Substitutions in a nanobody against a SnoaL-like protein

The target is a SnoaL-like domain-containing protein from Gammaproteobacteria.

Target sequence: MTTSETTIRAYIDAYNAFDIGKMCSLMHDDILFENITGEAVNLRTSGLDEFRQTAEQGKVWFSERLQTIKRIEDAGSHNVVEISYTAIVAVDLPNGLKKGDDLSLEGVSHFYITDGKISILRDFS

Starting nanobody (VHH), numbered sequentially along the chain: QVQLVESGGGLVQAGGSLRLSCGASGTLSDFFNTGWYRQASGKQRELVASIDMFGKTNYADSVKGRFTISRDNAKNTVYLQMNSLKPEDTAVYYCKATIIVRPPSLHYWGQGTQVTVSS

Here is the predicted structure of the unmutated complex.
């Protein structure tokens, strides 16, 4: 297992454990994070403070969440990580999902890793 | 259930101003991104302006200097101030909000409000 794969798996484990501190410890101080749908950037954060605030807010929607790695592909400049996502809704959502409902979706993340830490993370859905 | 509701559209003369409002029955400050999109007859829906949870804004080139997006978290409302309106600004304007940032993101649209700019 490469150093990059070790970092990616540690990050996903921390995400699944709701451990924002551990997630941040795996990132560079100047981390660039983007959440993308199609061609649209829904949110871009620069630096750990903005990433932490985003990640903390992201915890409130689900009582359980699980990203499962389906595949990690080395694309040279970054790793392409295919995931399946499952979660249990913690609060009623505007789209009609109710507290206790299951959510199951697919996604892709691009991890750019420099010196064993994440420098850019792009989440596609 | 949280719903997004636009208001403030209408008919206005070229050079005039309108202020659009997007309210929610829930808390807009929990949304990672809120924005205004517009769709003119026969065209694709396009981004006009957006504001993120940190207050950072983005504008389409066609509206820079004329339109201003802002958010009032106490009122759970996002505003689009539209000045120096042109006939080409005529469209249905939609509010969009995004929550849940780590895959997946969920996107919510309002019903739209018509803006018509007469020459």
């Amino acid at each position: 297992m490469t150093t990059s794969e070790t970092t990616i798996r540690a990050y996903i484990d921390a995400y699944n454990a709701f451990d924002i501190g551990k997630m941040c410890s795996l990132m560079h101080d100047d981390i660039l994070f983007e959440n993308i749908t199609g061609e649209a950037v829904n949110l871009r954060t620069s630096g750990l403070d903005e990433f932490r605030q985003t990640a903390e807010q992201g915890k409130v929607w689900f009582s359980e969440r699980l990203q499962t790695i389906k595949r990690i592909e080395d694309a040279g400049s970054h790793n392409v990580v295919e995931i399946s996502y499952t979660a249990i809704v913690a609060v009623d959502l505007p789209n009609g999902l109710k507290k206790g409902d299951d959510l199951s979706l697919e996604g892709v993340s691009h991890f750019y890793i420099t010196d064993g830490k994440i420098s850019i993370l792009r989440d596609f859905s | 259930q949280v719903q997004l509701v636009e208001s403030g559209g209408g008919l206005v003369q070229a050079g005039g101003s309108l202020r659009l409002s997007c309210g929610a029955s829930g808390t807009l400050s929990d949304f990672f991104n809120t924005g205004w999109y517009r769709q003119a007859s026969g065209k694709q829906r396009e981004l006009v302006a957006s504001i993120d949870m940190f207050g950072k804004t983005n504008y389409a080139d066609s509206v820079k200097g004329r339109f201003t997006i802002s958010r009032d978290n106490a009122k759970n409302t996002v505003y689009l101030q539209m000045n120096s309106l042109k006939p080409e600004d005529t469209a249905v304007y939609y509010c969009k909000a995004t929550i849940i940032v780590r895959p997946p993101s969920l996107h919510y649209w309002g019903q739209g409000t018509q803006v018509t700019v007469s020459s």

All structures and binding changes described here are computed predictions, and none has been measured.

1. How does I99M/R102M/P104K rate as a change to the binder? Result: Beneficial, by prediction. In CDR3, Arg102 gives up a salt bridge to target Asp123, while its replacement, Met102, nestles against target Phe33, Phe51, Thr54 and Ala55, a largely nonpolar group that plausibly suits methionine. Met99 keeps the contact with target Trp61 and adds Leu93. Lys104 loses proline's contact with target Tyr85 but hydrogen-bonds to Asn35 and the Glu106 backbone. No single substitution can take the credit, and all three carry forward in the new incumbent.

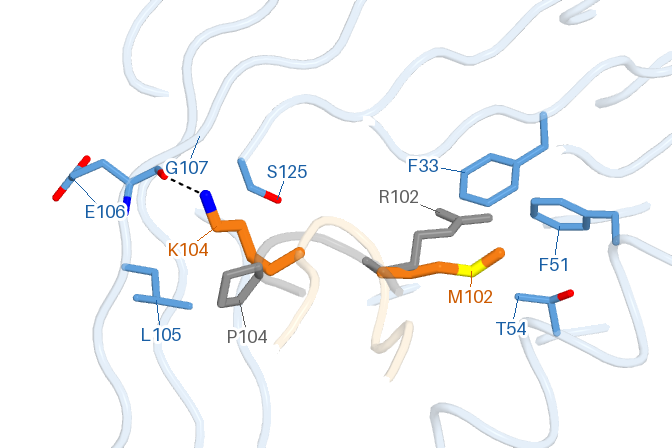
R102M and P104K near target Phe33, Phe51, Leu105 and Glu106, with old side chains gray, new ones orange and target residues blue. Throughout, dashed lines are the polar contacts of just the one model drawn; the text counts only contacts that most of the models share.

2. Will F32L/S105T/L106I let the binder engage the target more strongly? Result: No, far less strongly in the model. In CDR1, Phe32 rests against target Trp61 and Pro94, whereas Leu32 only grazes Leu43 and Gln57. In CDR3, Thr105 keeps serine's hydrogen bonds to target Thr37 and Ser125 but drops those to Asn35 and Asn42, and binder residue 106 moves from target Leu103 to Asn95. The two new beta-branched side chains may fit the loop poorly, though their effects are not isolated.

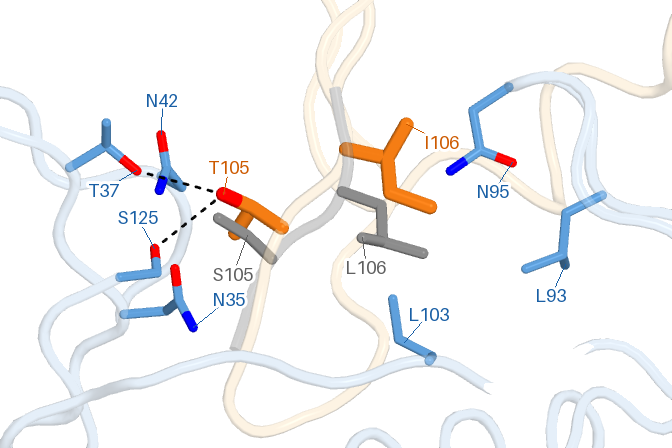
S105T and L106I with target Asn35, Thr37, Asn95, Leu103 and Ser125.

3. Does I100L leave binding unchanged? Result: No, predicted binding goes down. This CDR3 side chain still meets target Asn35 and Leu43 but trades Thr54 for Phe33. Farther along the loop, binder Lys104 and Ser105 lose backbone hydrogen bonds to target Asn35 and Ser125, respectively. Since leucine and isoleucine are equal in size, the position of the branch probably matters for seating the loop.

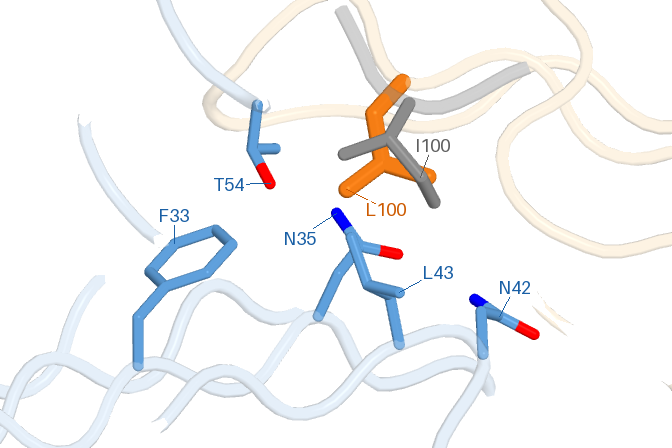
I100L among target Phe33, Asn35, Leu43 and Thr54.

4. What happens to binding in the N33I/V101L/L106I mutant? Result: It is predicted to stay about level. In CDR1, Ile33 replaces a hydrogen bond to the target's Asn42 backbone with nonpolar contact to Leu43. In CDR3, Leu101 touches target Trp61 and Phe62 as valine does but lacks the backbone bond to Tyr15, and Ile106 again leaves target Leu103 for Asn95. Gains and losses may cancel, and the incumbent stays.

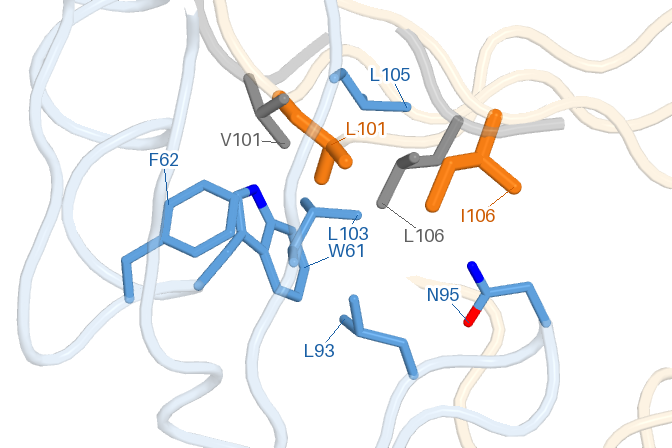
V101L and L106I with target Trp61, Phe62, Asn95 and Leu103.

5. Briefly, what does F32N/N33I/V101L do to binding? Result: Improves it, as computed. Binder Ile33 lies against target Asn42 and Leu43, and binder Leu101 this time preserves the backbone bond to target Tyr15. Asn32 surrenders phenylalanine's contacts with target Trp61 and Pro94 and scarcely reaches the surface, so its contacts do not explain the gain. Compared with the previous mutant, the advantage could come from adding F32N or from retaining binder Leu106. This mutant becomes the incumbent.

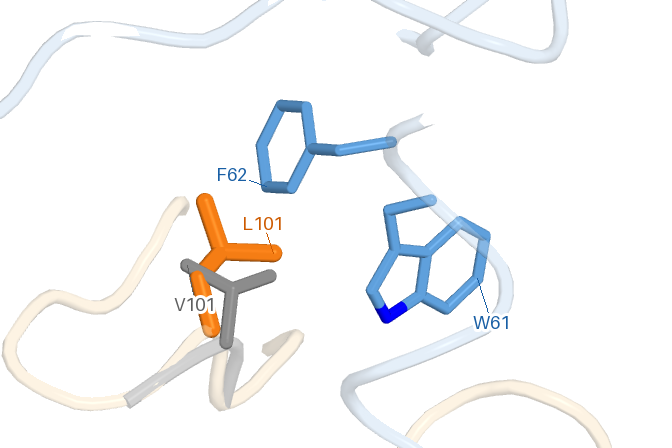
V101L beside target Trp61 and Phe62.

6. Could you say whether D30A improves affinity for the target? Result: No, predicted affinity is about steady. In CDR1, Ala30 touches target Trp61 as aspartate does and adds a backbone hydrogen bond to Gln57, while binder Leu101 slips off that tryptophan. The carboxylate appears dispensable, but the substitution is not carried forward.

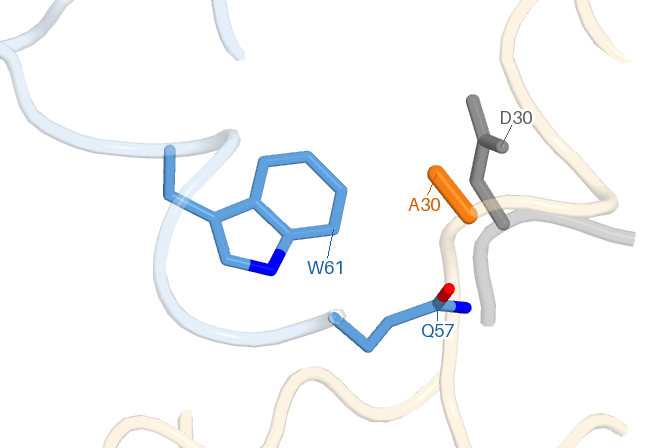
D30A beside target Gln57 and Trp61.

7. How does D30Y/I100V/Y108R rate as a modification? Result: Harmful, the model suggests. Binder Tyr30 and Arg108 maintain the existing contacts with target Trp61 and Pro94, respectively. The shorter Val100 no longer reaches target Phe33, and its neighbor Leu101 loses the backbone bond to target Tyr15. Underfilling the space around binder position 100 is one plausible cause, though the other substitutions may contribute.

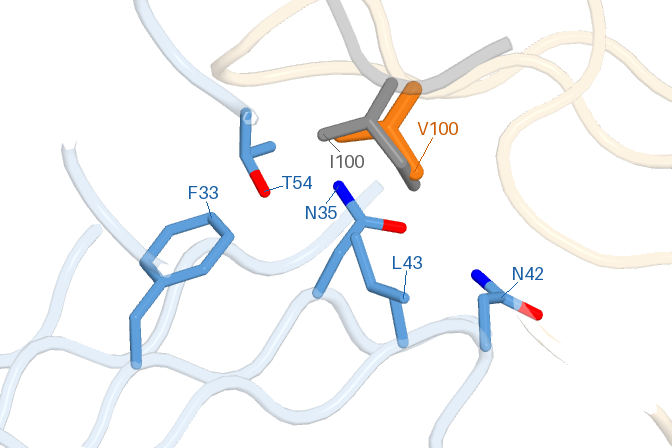
I100V among target Phe33, Asn35, Leu43 and Thr54.

8. Will K104N let the binder hold the target more strongly? Result: Yes, stronger binding is expected. In CDR3, Asn104 retains lysine's contact with target Leu105 and its hydrogen bond to the Glu106 backbone, then adds a hydrogen bond to Ser125 and a backbone bond to Asn35. Binder Ser105 gives up bonds to those same two residues. A compact amide that both donates and accepts hydrogen bonds seems to suit these target strands better than a long, charged chain. K104N joins the incumbent.

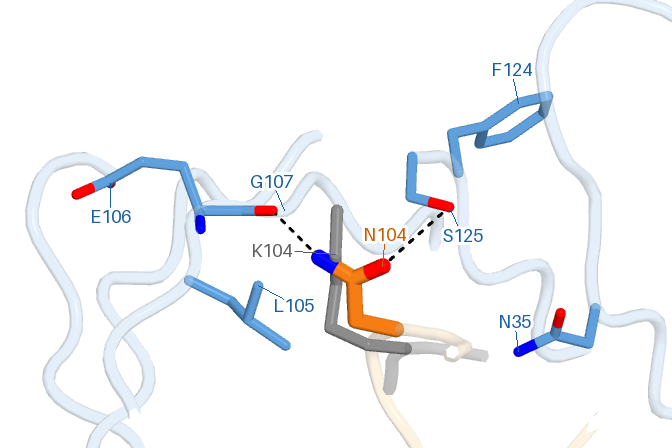
K104N with target Asn35, Leu105, Glu106 and Ser125.

9. Does Y108W leave binding unchanged? Result: Yes, essentially unchanged in the prediction. At the end of CDR3, Tyr108 lies on the target loop at Pro94 and Asn95. Tryptophan keeps both contacts, reaches target Leu93 and hydrogen-bonds to the Pro94 backbone. The contacts do not explain why these additions bring no benefit, and tyrosine stays.

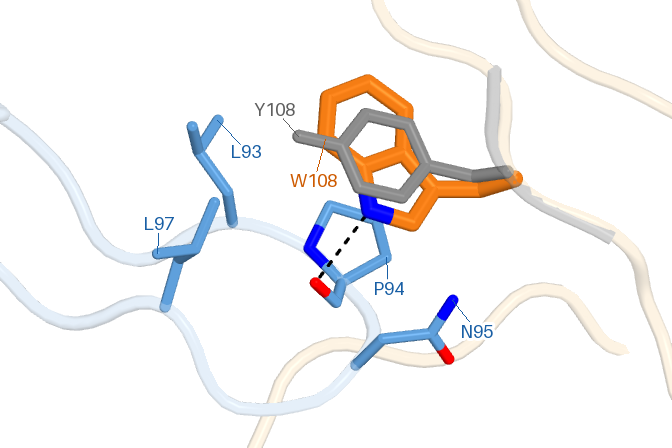
Y108W beside target Leu93, Pro94 and Asn95.

10. What happens to binding in the P103L mutant? Result: It is expected to go down. In CDR3, Pro103 fits against target Gln67, Ile83, Tyr85 and Asp123, and leucine exchanges Gln67 for Gly107. Binder Ile100 also loses target Phe33, and binder Ile33 loses target Leu43, although new contacts form elsewhere. Proline's ring restricts the backbone and may hold the loop in a shape that serves its neighbors.

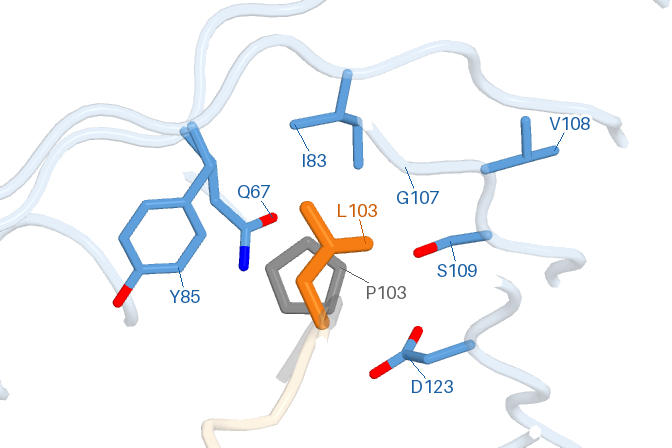
P103L among target Gln67, Ile83, Tyr85, Gly107 and Asp123.

11. In short, how does D30Y affect binding? Result: No appreciable effect is predicted. Binder Tyr30 keeps the backbone bond to target Gln57 and the contact with Trp61, and extends to Val60 and Val91. Aspartate, alanine and tyrosine fare alike here, which suggests a tolerant position and points to I100V or Y108R as the trouble in mutant 7, albeit on an earlier incumbent. Asp30 remains in the binder.

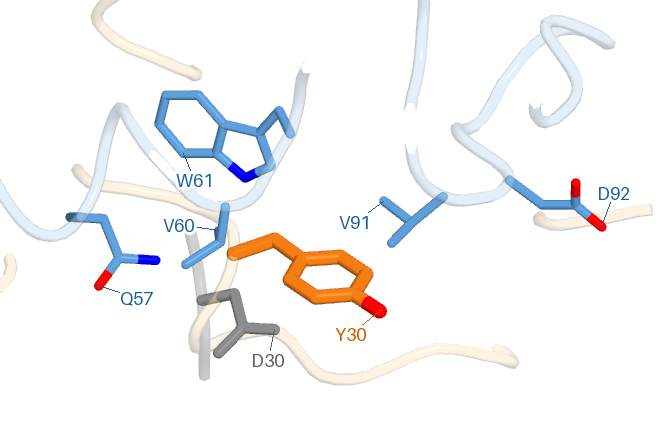
D30Y with target Gln57, Val60, Trp61 and Val91.

12. Can you tell me whether M99I/M102R/N104G improves affinity? Result: No, modelled affinity drops sharply. Two CDR3 positions revert to their starting residues. Ile99 trades target Leu93 for Pro94, while Arg102 hydrogen-bonds to target Tyr11 but loses Thr54 and Ala55, leaving a charge beside Phe33 and Phe51 with no salt bridge. Of asparagine's contacts, Gly104 keeps only the backbone bond to target Asn35. Both the charge and the missing amide could be costly, but this mutant cannot separate them.

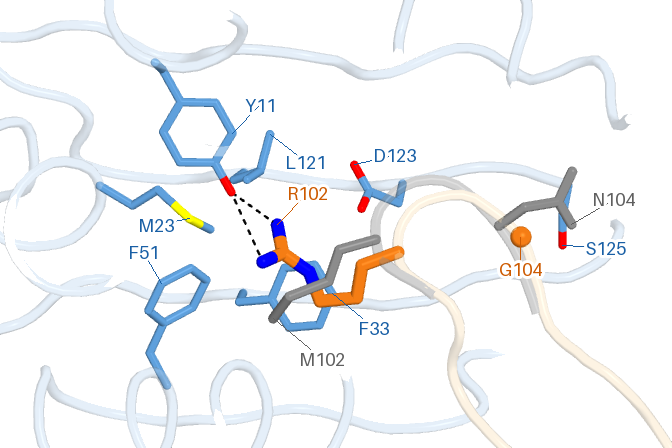
M102R and N104G with target Tyr11, Phe33, Phe51 and Ser125.

13. How would you rate F54N/P103G/H107S? Result: Very harmful, by computation. In CDR2, Phe54 covers target Thr45, Glu50 and Gln53, whereas asparagine offers just a hydrogen bond to Gln53. In CDR3, Gly103 replaces proline's packing with a backbone bond to target Asp123, and Ser107 loses histidine's bond to target Thr37 without finding a lasting partner. Reduced contact surface and a looser loop may both contribute.

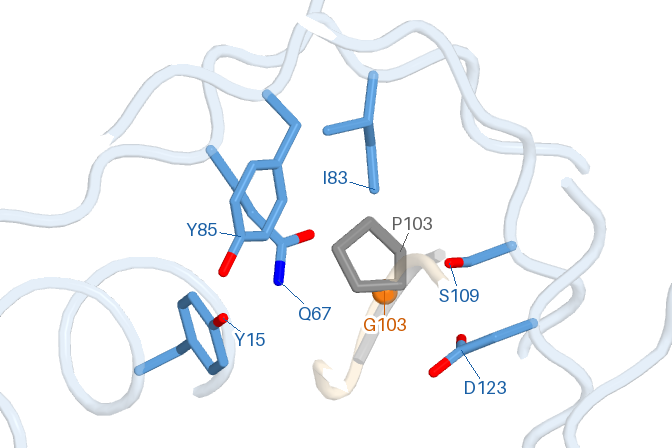
P103G among target Gln67, Ile83, Tyr85 and Asp123.

14. Will F54W/K56I/Y108E make the binder engage more strongly? Result: No, much weaker binding is predicted. In CDR2, Trp54 preserves phenylalanine's contacts and adds a hydrogen bond to target Gln53, but Ile56 forfeits lysine's salt bridge to target Glu50 and makes no persistent contact. In CDR3, Glu108 holds target Pro94 but not Asn95. The broken charge pair is a likely contributor, although K56I is not tested alone.

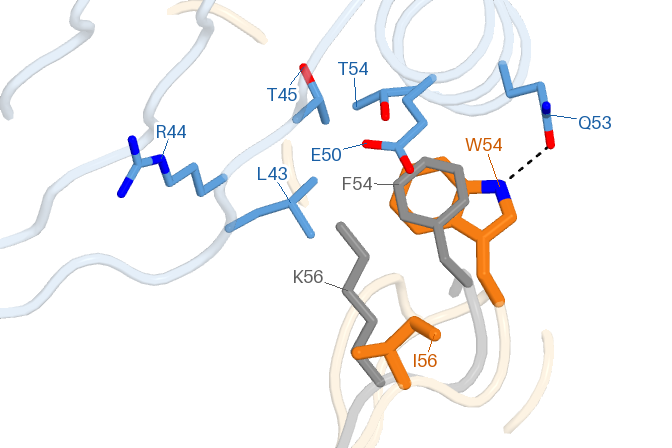
F54W and K56I with target Thr45, Glu50 and Gln53.

15. Does M102N/N104L/S105H leave binding as it is? Result: No, computed binding falls steeply. Binder Asn102 abandons methionine's contacts with target Phe33, Phe51, Thr54 and Ala55. Binder Leu104 still touches target Leu105 but makes none of asparagine's hydrogen bonds. Binder His105 adds bonds to target Asn35, Asn42 and Ser125 without rescuing the mutant. The likely problem is mismatched chemistry, with an amide at a nonpolar site and a hydrocarbon at a polar one.

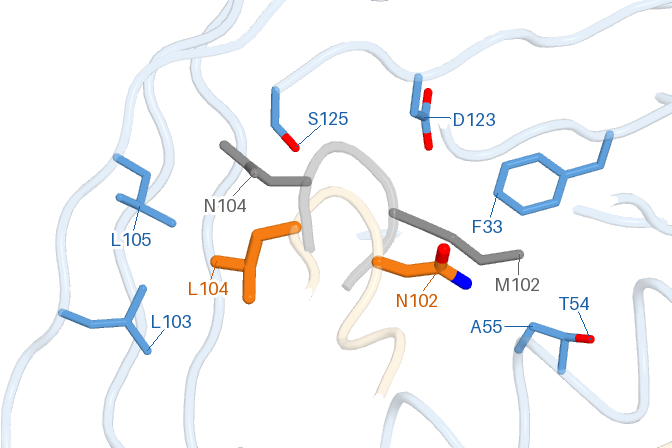
M102N and N104L with target Phe33, Thr54, Ala55, Leu105 and Ser125.

16. Would you say D30K/D52Q/M53F improves affinity? Result: No, predicted affinity drops. In CDR1, Lys30 keeps the backbone bond to target Gln57 and the contact with Trp61, while shifting its other packing from Gln57 to Val60. In CDR2, Gln52 still meets target Leu43, and Phe53 adds target Gln57 to methionine's contacts with Gln53 and Thr54. These modest changes do not account for the decline, and the incumbent stands.

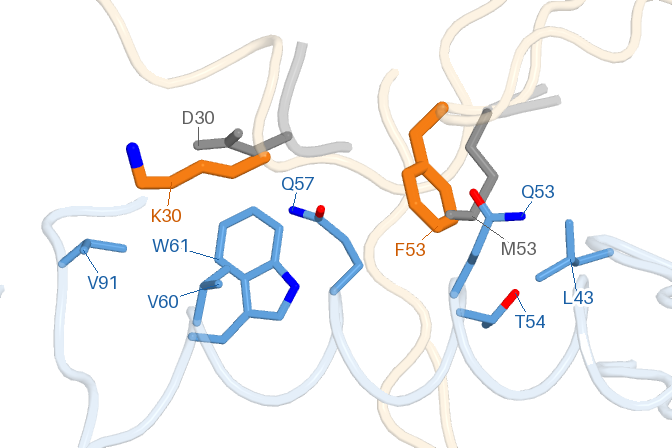
M53F and D30K with target Gln53, Thr54, Gln57, Val60 and Trp61.

The best design overall is mutant 8, which carries F32N/N33I/I99M/V101L/R102M/P104N relative to the start. It is predicted to bind far better than the starting nanobody, and its interface is modelled with confidence.

Final sequence: QVQLVESGGGLVQAGGSLRLSCGASGTLSDFNITGWYRQASGKQRELVASIDMFGKTNYADSVKGRFTISRDNAKNTVYLQMNSLKPEDTAVYYCKATMILMPNSLHYWGQGTQVTVSS

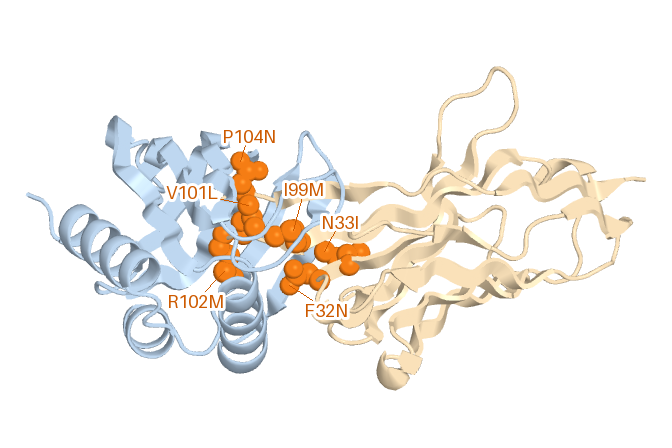
The whole final complex, with the target pale blue, the binder pale orange and side chains that differ from the start as orange spheres.

Against this target, the predictions favor an interface carried by CDR3, with a nonpolar stretch followed by a polar one. Binder Met99 and Leu101 meet target Trp61 and Phe62, respectively, while binder Met102 settles by target Phe33 and Phe51. Single substitutions give the clearest preferences in the binder: isoleucine over leucine at 100, proline over leucine at 103, and a short, hydrogen-bonding asparagine over lysine at 104. Binder Ser105 and His107 continue the polar stretch by bonding to target Thr37.

Around that core, the favored design places Ile33 against target Leu43, an aromatic ring at 54 and a positive charge at 56 near target Glu50, and an aromatic residue at 108 on target Pro94. Extra contacts at binder positions 30 and 108 bring no predicted gain. The predictions argue against charged or polar residues at binder position 102, glycine at 103, glycine or leucine at 104, and loss of the Lys56 salt bridge, as well as the F32L/S105T/L106I combination, though each of these warnings rests on mutants with several substitutions.